The binder covers a sheet of β-strands and its adjoining loops on a bacterial putative nickel-responsive regulator, a surface that mixes hydrophobic side chains with serines, threonines and charged residues. All structures and binding outcomes here are computed predictions, with no experimental measurements behind them.

Target: MAPNNSGSSELTRFSIAVPEDLLRAFDAQIARRGDAANRSEAIRDLIRASLVKEDERTPDAEVIGSLTMIYDHHTGDLTRRLDEVQHDYALEIVSTMHVHLDHHNCLEILALKGRGERVYELADRLLGLRGVHHGELTCAATDQSLDL

Starting binder: SSSAEMLREAEEFLRRLEEDPDVLGEYGFTREAYRRMARRLAAQGMSGSEEALVDFLERMFYEAAYRLVREHVEELRRRLRRAQ

The two are predicted to dock like this:
């Protein structure tokens, strides 16, 4: 039995919990863009962008890059979990450095080199931990000449 | 320590990043550290001159740190406005 006869793409509903201040900022951003300014379309755009970024990954190539994080080192067991994940990827971690931004937050930068599959998995595991507020993986495949 | 204190400290770090790109050197991100990283990468087979790798690493680390600290400061600003 067909769920509807509109002929457009089928939509699935779900719900999420979002801090009020973050959602308010998001809504304000949507309003400034104008056309198609609603949460559902904005969220679909973010999902599409995330999937495009994932499709650009090169899991079979050697990659070099950095993983940068800002996290609250007082969050539960975060420090222990960070240590555990990093130990699982010790071969890919070339160097690590820390900056204490304040009493609660650390900026940590990992220099990375390894097979893309491993590097991307490390990034996904670290950036998915509770207590990591901001994070970014920047990398490039080394099987292409770095335009240095 | 309060949210206002955290914002003040993060803003000061951001200001230093904007005014002096070598500020990360105080935390171990010196040109010598990038050179050591570049040599380890070269030993593992990466092509490119040592100085080109050093320049690439230095730029990459600075830009990533700058973007994330800026995001963090903006979030702290939003939290303080909400709390008032």
């Amino acid at each position: 039995m067909a769920p509807n006869n509109s002929g457009s793409s089928e939509l699935t509903r779900f719900s999420i919990a979002v801090p009020e201040d973050l959602l308010r900022a998001f809504d304000a951003q949507i309003a400034r863009r104008g056309d198609a300014a609603n949460r559902s379309e904005a969220i679909r755009d973010l999902i599409r962008a995330s999937l495009v970024k994932e499709d650009e990954r090169t899991p079979d190539a050697e990659v070099i890059g950095s993983l940068t994080m800002i996290y609250d080192h007082h969050t539960g067991d975060l420090t222990r979990r960070l240590d555990e994940v990093q130990h699982d990827y010790a071969l890919e971690i070339v160097s690590t450095m820390h900056v204490h931004l304040d009493h609660h937050n650390c900026l940590e930068i990992l220099a990375l080199k390894g097979r893309g599959e491993r590097v991307y998995e490390l990034a996904d595991r670290l950036l998915g931990l509770r207590g990591v507020h901001h994070g970014e993986l920047t990398c490039a495949a080394t099987d292409q000449s770095l335009d240095l | 320590s309060s949210s206002a204190e955290m914002l003040r400290e993060a803003e000061e770090f951001l200001r230093r990043l904007e005014e002096d790109p070598d500020v990360l050197g105080e935390y171990g991100f010196t040109r010598e550290a990038y050179r050591r990283m570049a040599r380890r990468l070269a030993a593992q087979g990466m092509s490119g001159s040592e100085e080109a790798l050093v320049d690439f690493l230095e730029r990459m680390f600075y830009e990533a740190a700058y973007r994330l600290v800026r995001e963090h400061v903006e979030e702290l600003r939003r939290r303080l406005r909400r709390a008032q």

This 84-residue helical minibinder lays its long fourth helix across the sheet, with further contacts from the other three. Each step ranks one mutation against the baseline, the best design so far.

Step 1 is E9W, in helix 1, where the glutamate lies against the similarly charged target D102. The E9W variant is predicted to bind about as well as the baseline and is set aside. Tryptophan still touches D102, so the charge repulsion it removes may cost little.

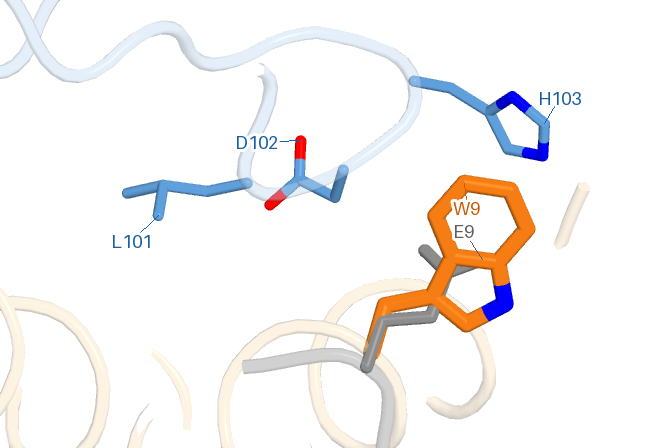
E9W beside target L101, D102 and H103, with the old side chain gray, the new one orange and target residues blue. In every panel, a dashed line is a polar contact in that particular model; a bond that most other predictions lack is treated as absent in the text.

Step 2, M60H, replaces a helix 4 methionine resting on target G65 and T138. In this variant, the modelled interaction is preserved, and the baseline stands. Histidine keeps only the T138 contact, suggesting that the reach to G65 is dispensable.

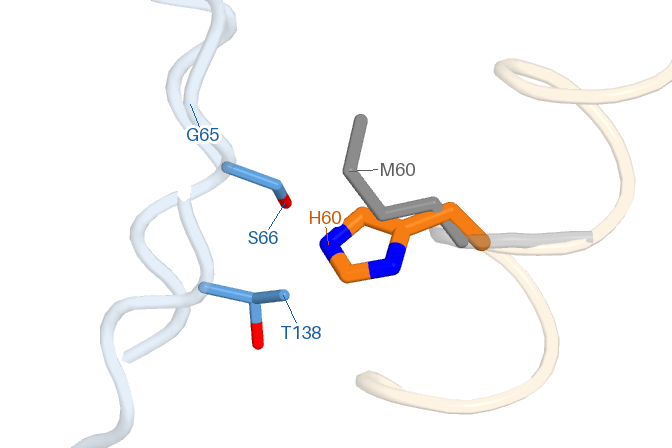
M60H with target G65, S66 and T138.

Step 3 is R82K, near the end of helix 4, where arginine touches target D21. The model estimates no real change in binding, so R82 stays. Lysine finds no steady partner, which implies that this peripheral contact contributes little.

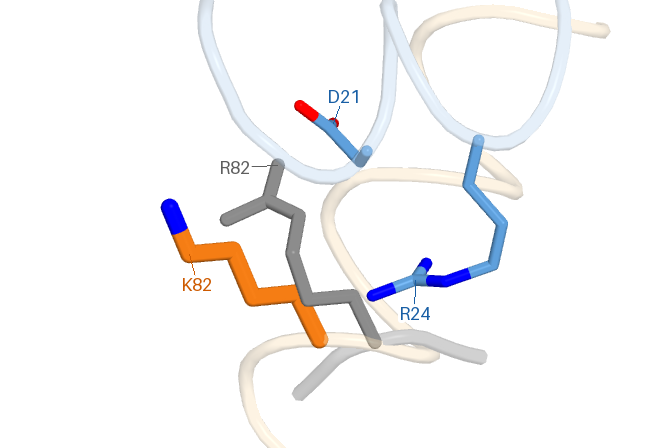
R82K near target D21 and R24.

Step 4, A64V, enlarges a helix 4 residue that grazes target S66 and T68. The change does not appreciably alter predicted affinity and is dropped. Valine settles on T68, while contacts elsewhere are both gained and lost, perhaps cancelling out.

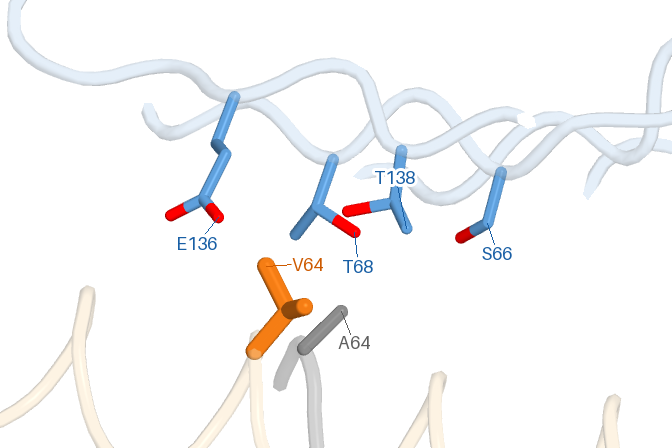
A64V among target S66, T68, E136 and T138.

Step 5, R78E, reverses a charge on helix 4 that only brushes target A25. R78E leaves computed binding essentially unchanged and is not kept. Glutamate makes no lasting contact, so the position is probably too marginal for its charge to matter.

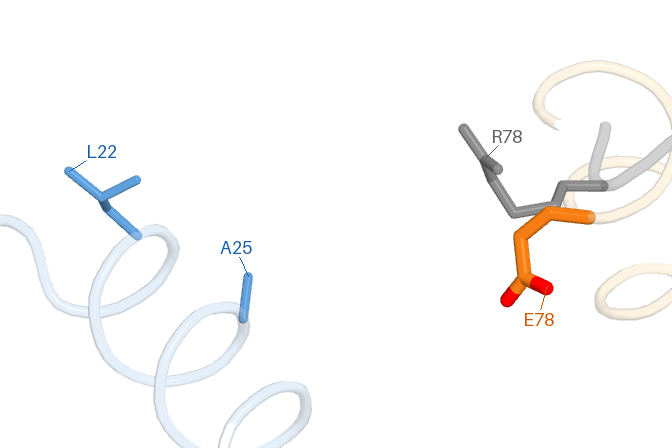
R78E near target L22 and A25.

Step 6 is E71Y, at a helix 4 glutamate that leans on target H134 and hydrogen-bonds to it. For this variant, the interface is expected to bind no differently, and the baseline holds. Tyrosine stays against H134 without the hydrogen bond, which therefore seems unnecessary.

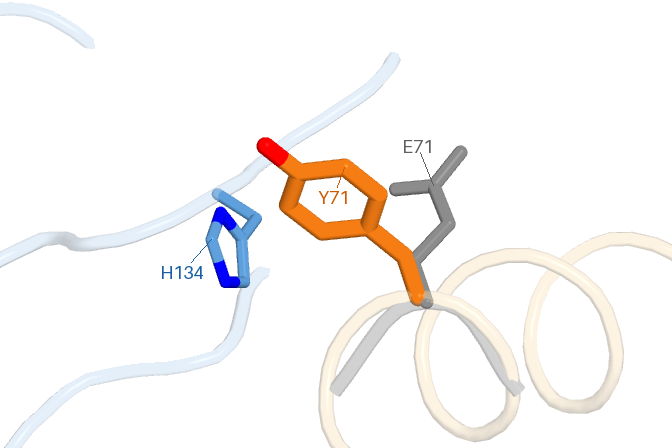
E71Y beside target H134.

Step 7, F13V, shrinks a helix 1 side chain covering target V99 and L101. In the F13V variant, the predicted interaction is maintained, and F13 remains. Valine reaches only L101, but new hydrogen bonds may compensate, from binder E9 to the target H103 backbone and from binder H72 to target D102.

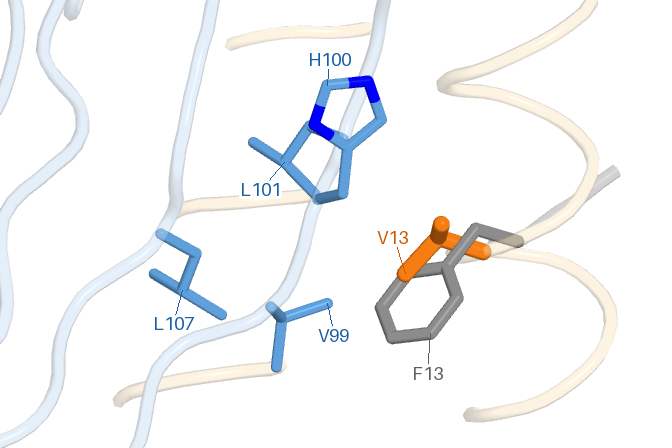
F13V with target V99, H100, L101 and L107.

Step 8 is M37Q, in helix 3, where methionine sits against target A111. The model estimates that M37Q diminishes binding, and it is rejected. The variant has no reliable placement on the target, so its contacts cannot be read. Plausibly, a polar amide gives up water here without finding a hydrogen-bond partner.

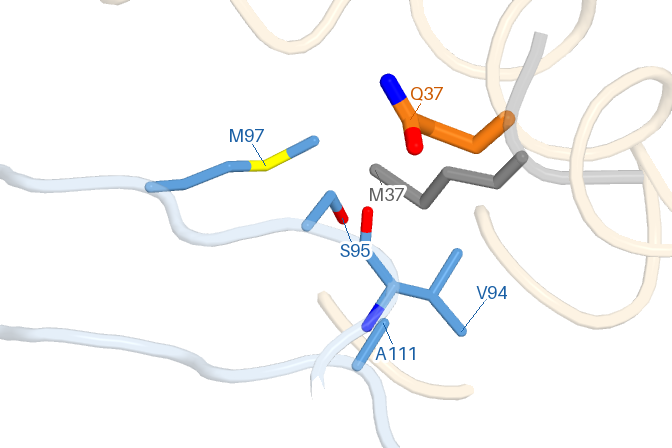
M37Q with target V94, S95, M97 and A111.

Step 9, E71R, returns to the glutamate hydrogen-bonded to target H134. This change increases the binder's predicted affinity and enters the baseline. Arginine lies against H134 without that bond, and binder M60 loses touch with target T138. Since neutral tyrosine makes no difference here, the gain likely comes from adding positive charge near target E136.

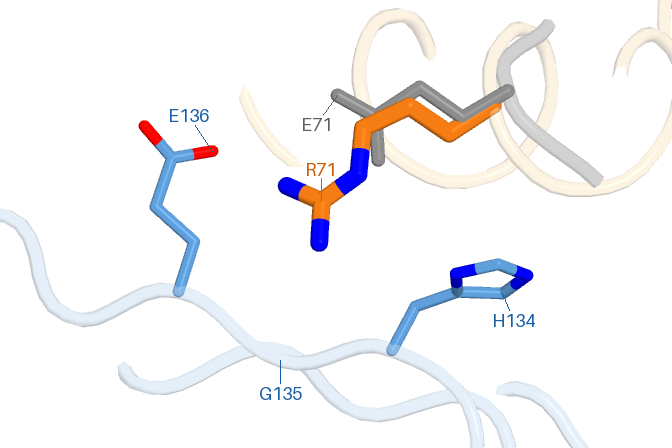
E71R beside target H134, G135 and E136.

Step 10 is L68Y, at a helix 4 leucine nestled among target T68, M69, I70, H134 and G135. L68Y greatly weakens modelled binding and is discarded. No dependable arrangement of the complex emerges. The site is probably too tight for a long aromatic side chain with a hydroxyl to satisfy.

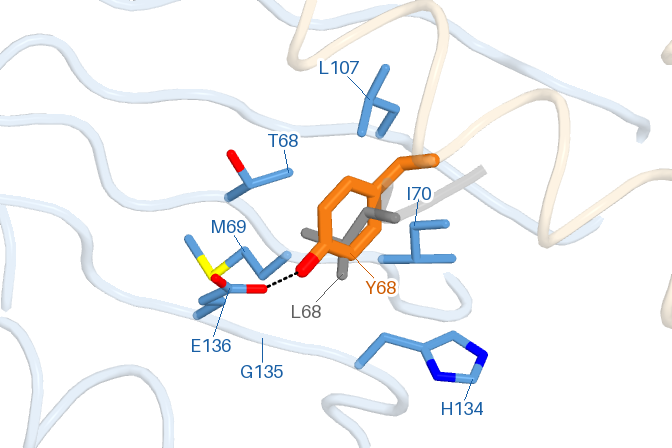
L68Y amid target T68, M69, I70, H134 and G135.

Step 11, F29L, alters the binder loop between helices 2 and 3, where phenylalanine contacts target M97. The F29L variant is computed to bind much like the baseline, so F29 stays. Leucine also meets M97, and a smaller hydrophobic group apparently suffices.

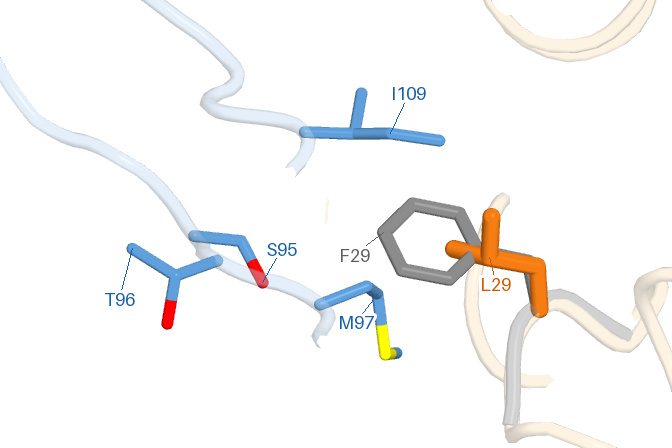
F29L with target S95, T96, M97 and I109.

Step 12 is A65R, at a helix 4 alanine in glancing contact with target L107 and I109. In this variant, the predicted interaction is severely weakened, and alanine is retained. The binder cannot be placed with confidence. A long, charged side chain likely finds neither room nor a countercharge against these hydrophobic residues.

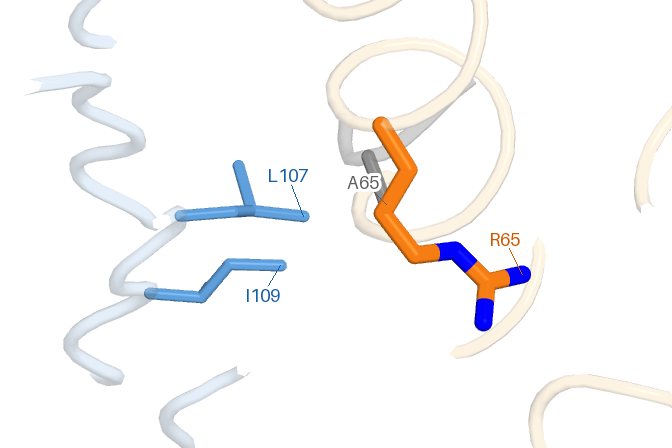
A65R with target L107 and I109.

Step 13, L68V, shortens the leucine that contacts target T68, M69, I70, H134 and G135. The model estimates that L68V boosts binding, and the baseline becomes L68V+E71R. Valine keeps all those partners, while binder R71 gains a hydrogen bond to the target G135 backbone, and binder M60 and R67 meet target T138 and E136, respectively. Together with the tyrosine result, this suggests that a compact residue lets the helix seat more closely.

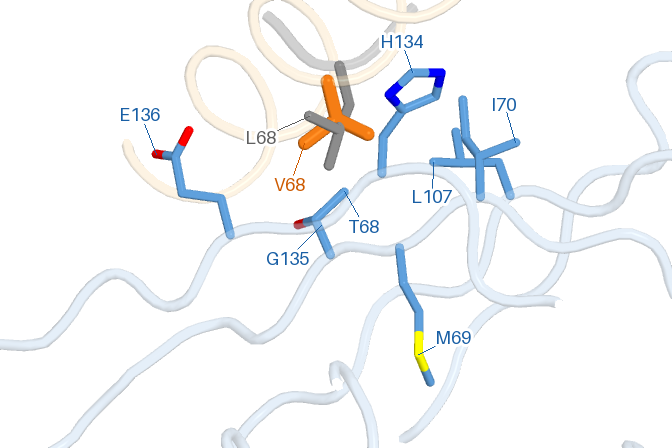
L68V amid target T68, M69, I70, H134 and G135.

Step 14, V69L, lengthens the neighboring binder valine, which rests on target L107. The change has no clear effect on predicted affinity and is left out. Leucine contacts target L101 instead, and binder V68 loses target M69, apparently a rearrangement without net benefit.

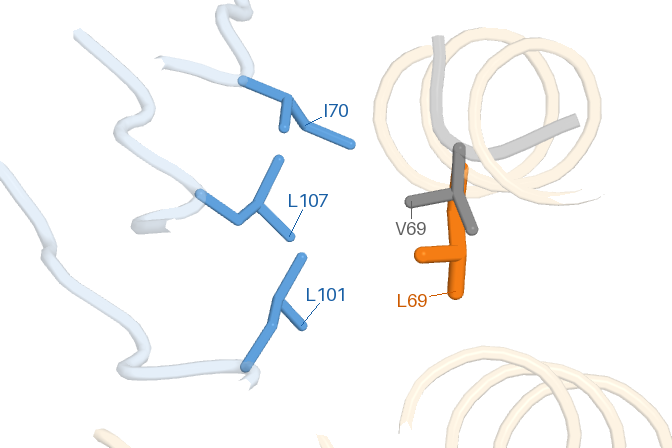
V69L with target I70, L101 and L107.

Step 15 is A33L, at a helix 3 alanine with no consistent target contact. A33L greatly strengthens predicted binding and joins the baseline. Leucine reaches target S95, binder F29 gains target S95 and A111, and binder M37 gains target I64, although binder L41 and F56 shed contacts. The larger side chain probably fills a gap and helps its neighbors settle onto the sheet.

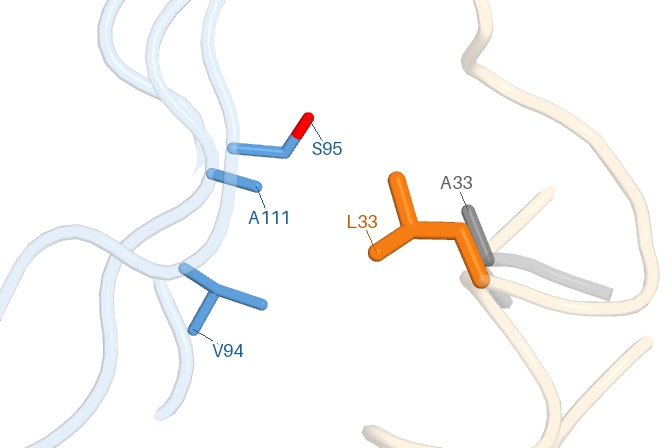
A33L with target V94, S95 and A111, the old binder laid onto the new pose.

Step 16, F61A, removes a helix 4 ring lying across target S66, I109 and A111. For the F61A variant, the interface is predicted to bind far worse, so F61 stays. Alanine merely skims S66, and binder F29 and M37 lose target S95 and A111, respectively. The hydrogen bond from binder R67 to target T138 also goes. The missing ring likely leaves a cavity that loosens the surrounding interface.

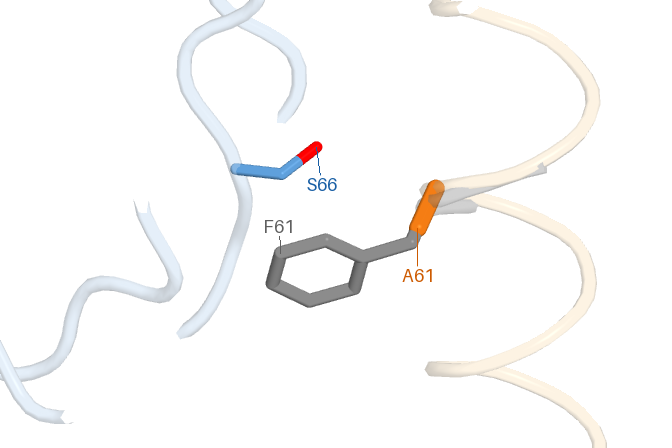
F61A near target S66, the old binder superimposed on the new pose.

Step 17 is H72F, at a helix 4 histidine that touches target I70 and H134 and hydrogen-bonds to the latter. In the H72F variant, the modelled interaction is weakened, and histidine is kept. Phenylalanine retains both neighbors and adds target L101 and N105, but cannot form the hydrogen bond. At this partly polar site, that bond seems worth more than the extra packing.

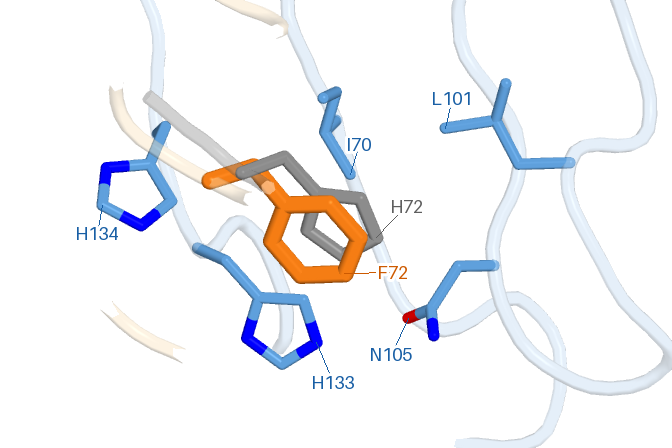
H72F among target I70, L101, N105, H133 and H134.

The best design in the series is A33L+L68V+E71R, which has a confidently modelled interface and is predicted to bind far better than the start.

Final binder: SSSAEMLREAEEFLRRLEEDPDVLGEYGFTRELYRRMARRLAAQGMSGSEEALVDFLERMFYEAAYRVVRRHVEELRRRLRRAQ

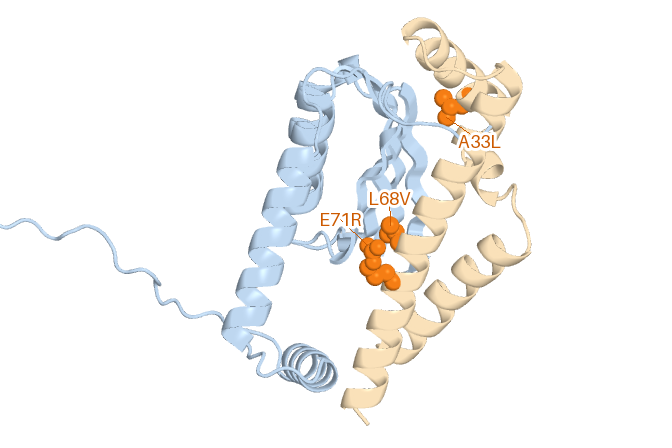
The final complex, with the target pale blue, the binder pale orange and the side chains changed by A33L+L68V+E71R as orange spheres.

Against this target, the predictions favor hydrophobic side chains sized to the space above the sheet. Around target I64, S95, I109 and A111, that means a large ring at binder position 61, methionine at 37 and leucine at 33, with phenylalanine or leucine at 29 both tolerated before A33L is added. Further along helix 4, smaller residues are preferred: alanine at 65 and valine at 68.

Near target H134 and E136, the predictions favor polar partners. Binder position 72 does better with a hydrogen-bonding histidine, and 71 with arginine, which in the final model joins binder R67 in forming salt bridges to E136. The mutations tried at binder positions 9, 13, 60, 64, 69, 78 and 82 make little predicted difference. The changes to avoid, by these predictions, are a polar amide at 37, loss of the ring at 61, a bulky charged residue at 65, a large aromatic at 68, and a ring unable to hydrogen-bond at 72.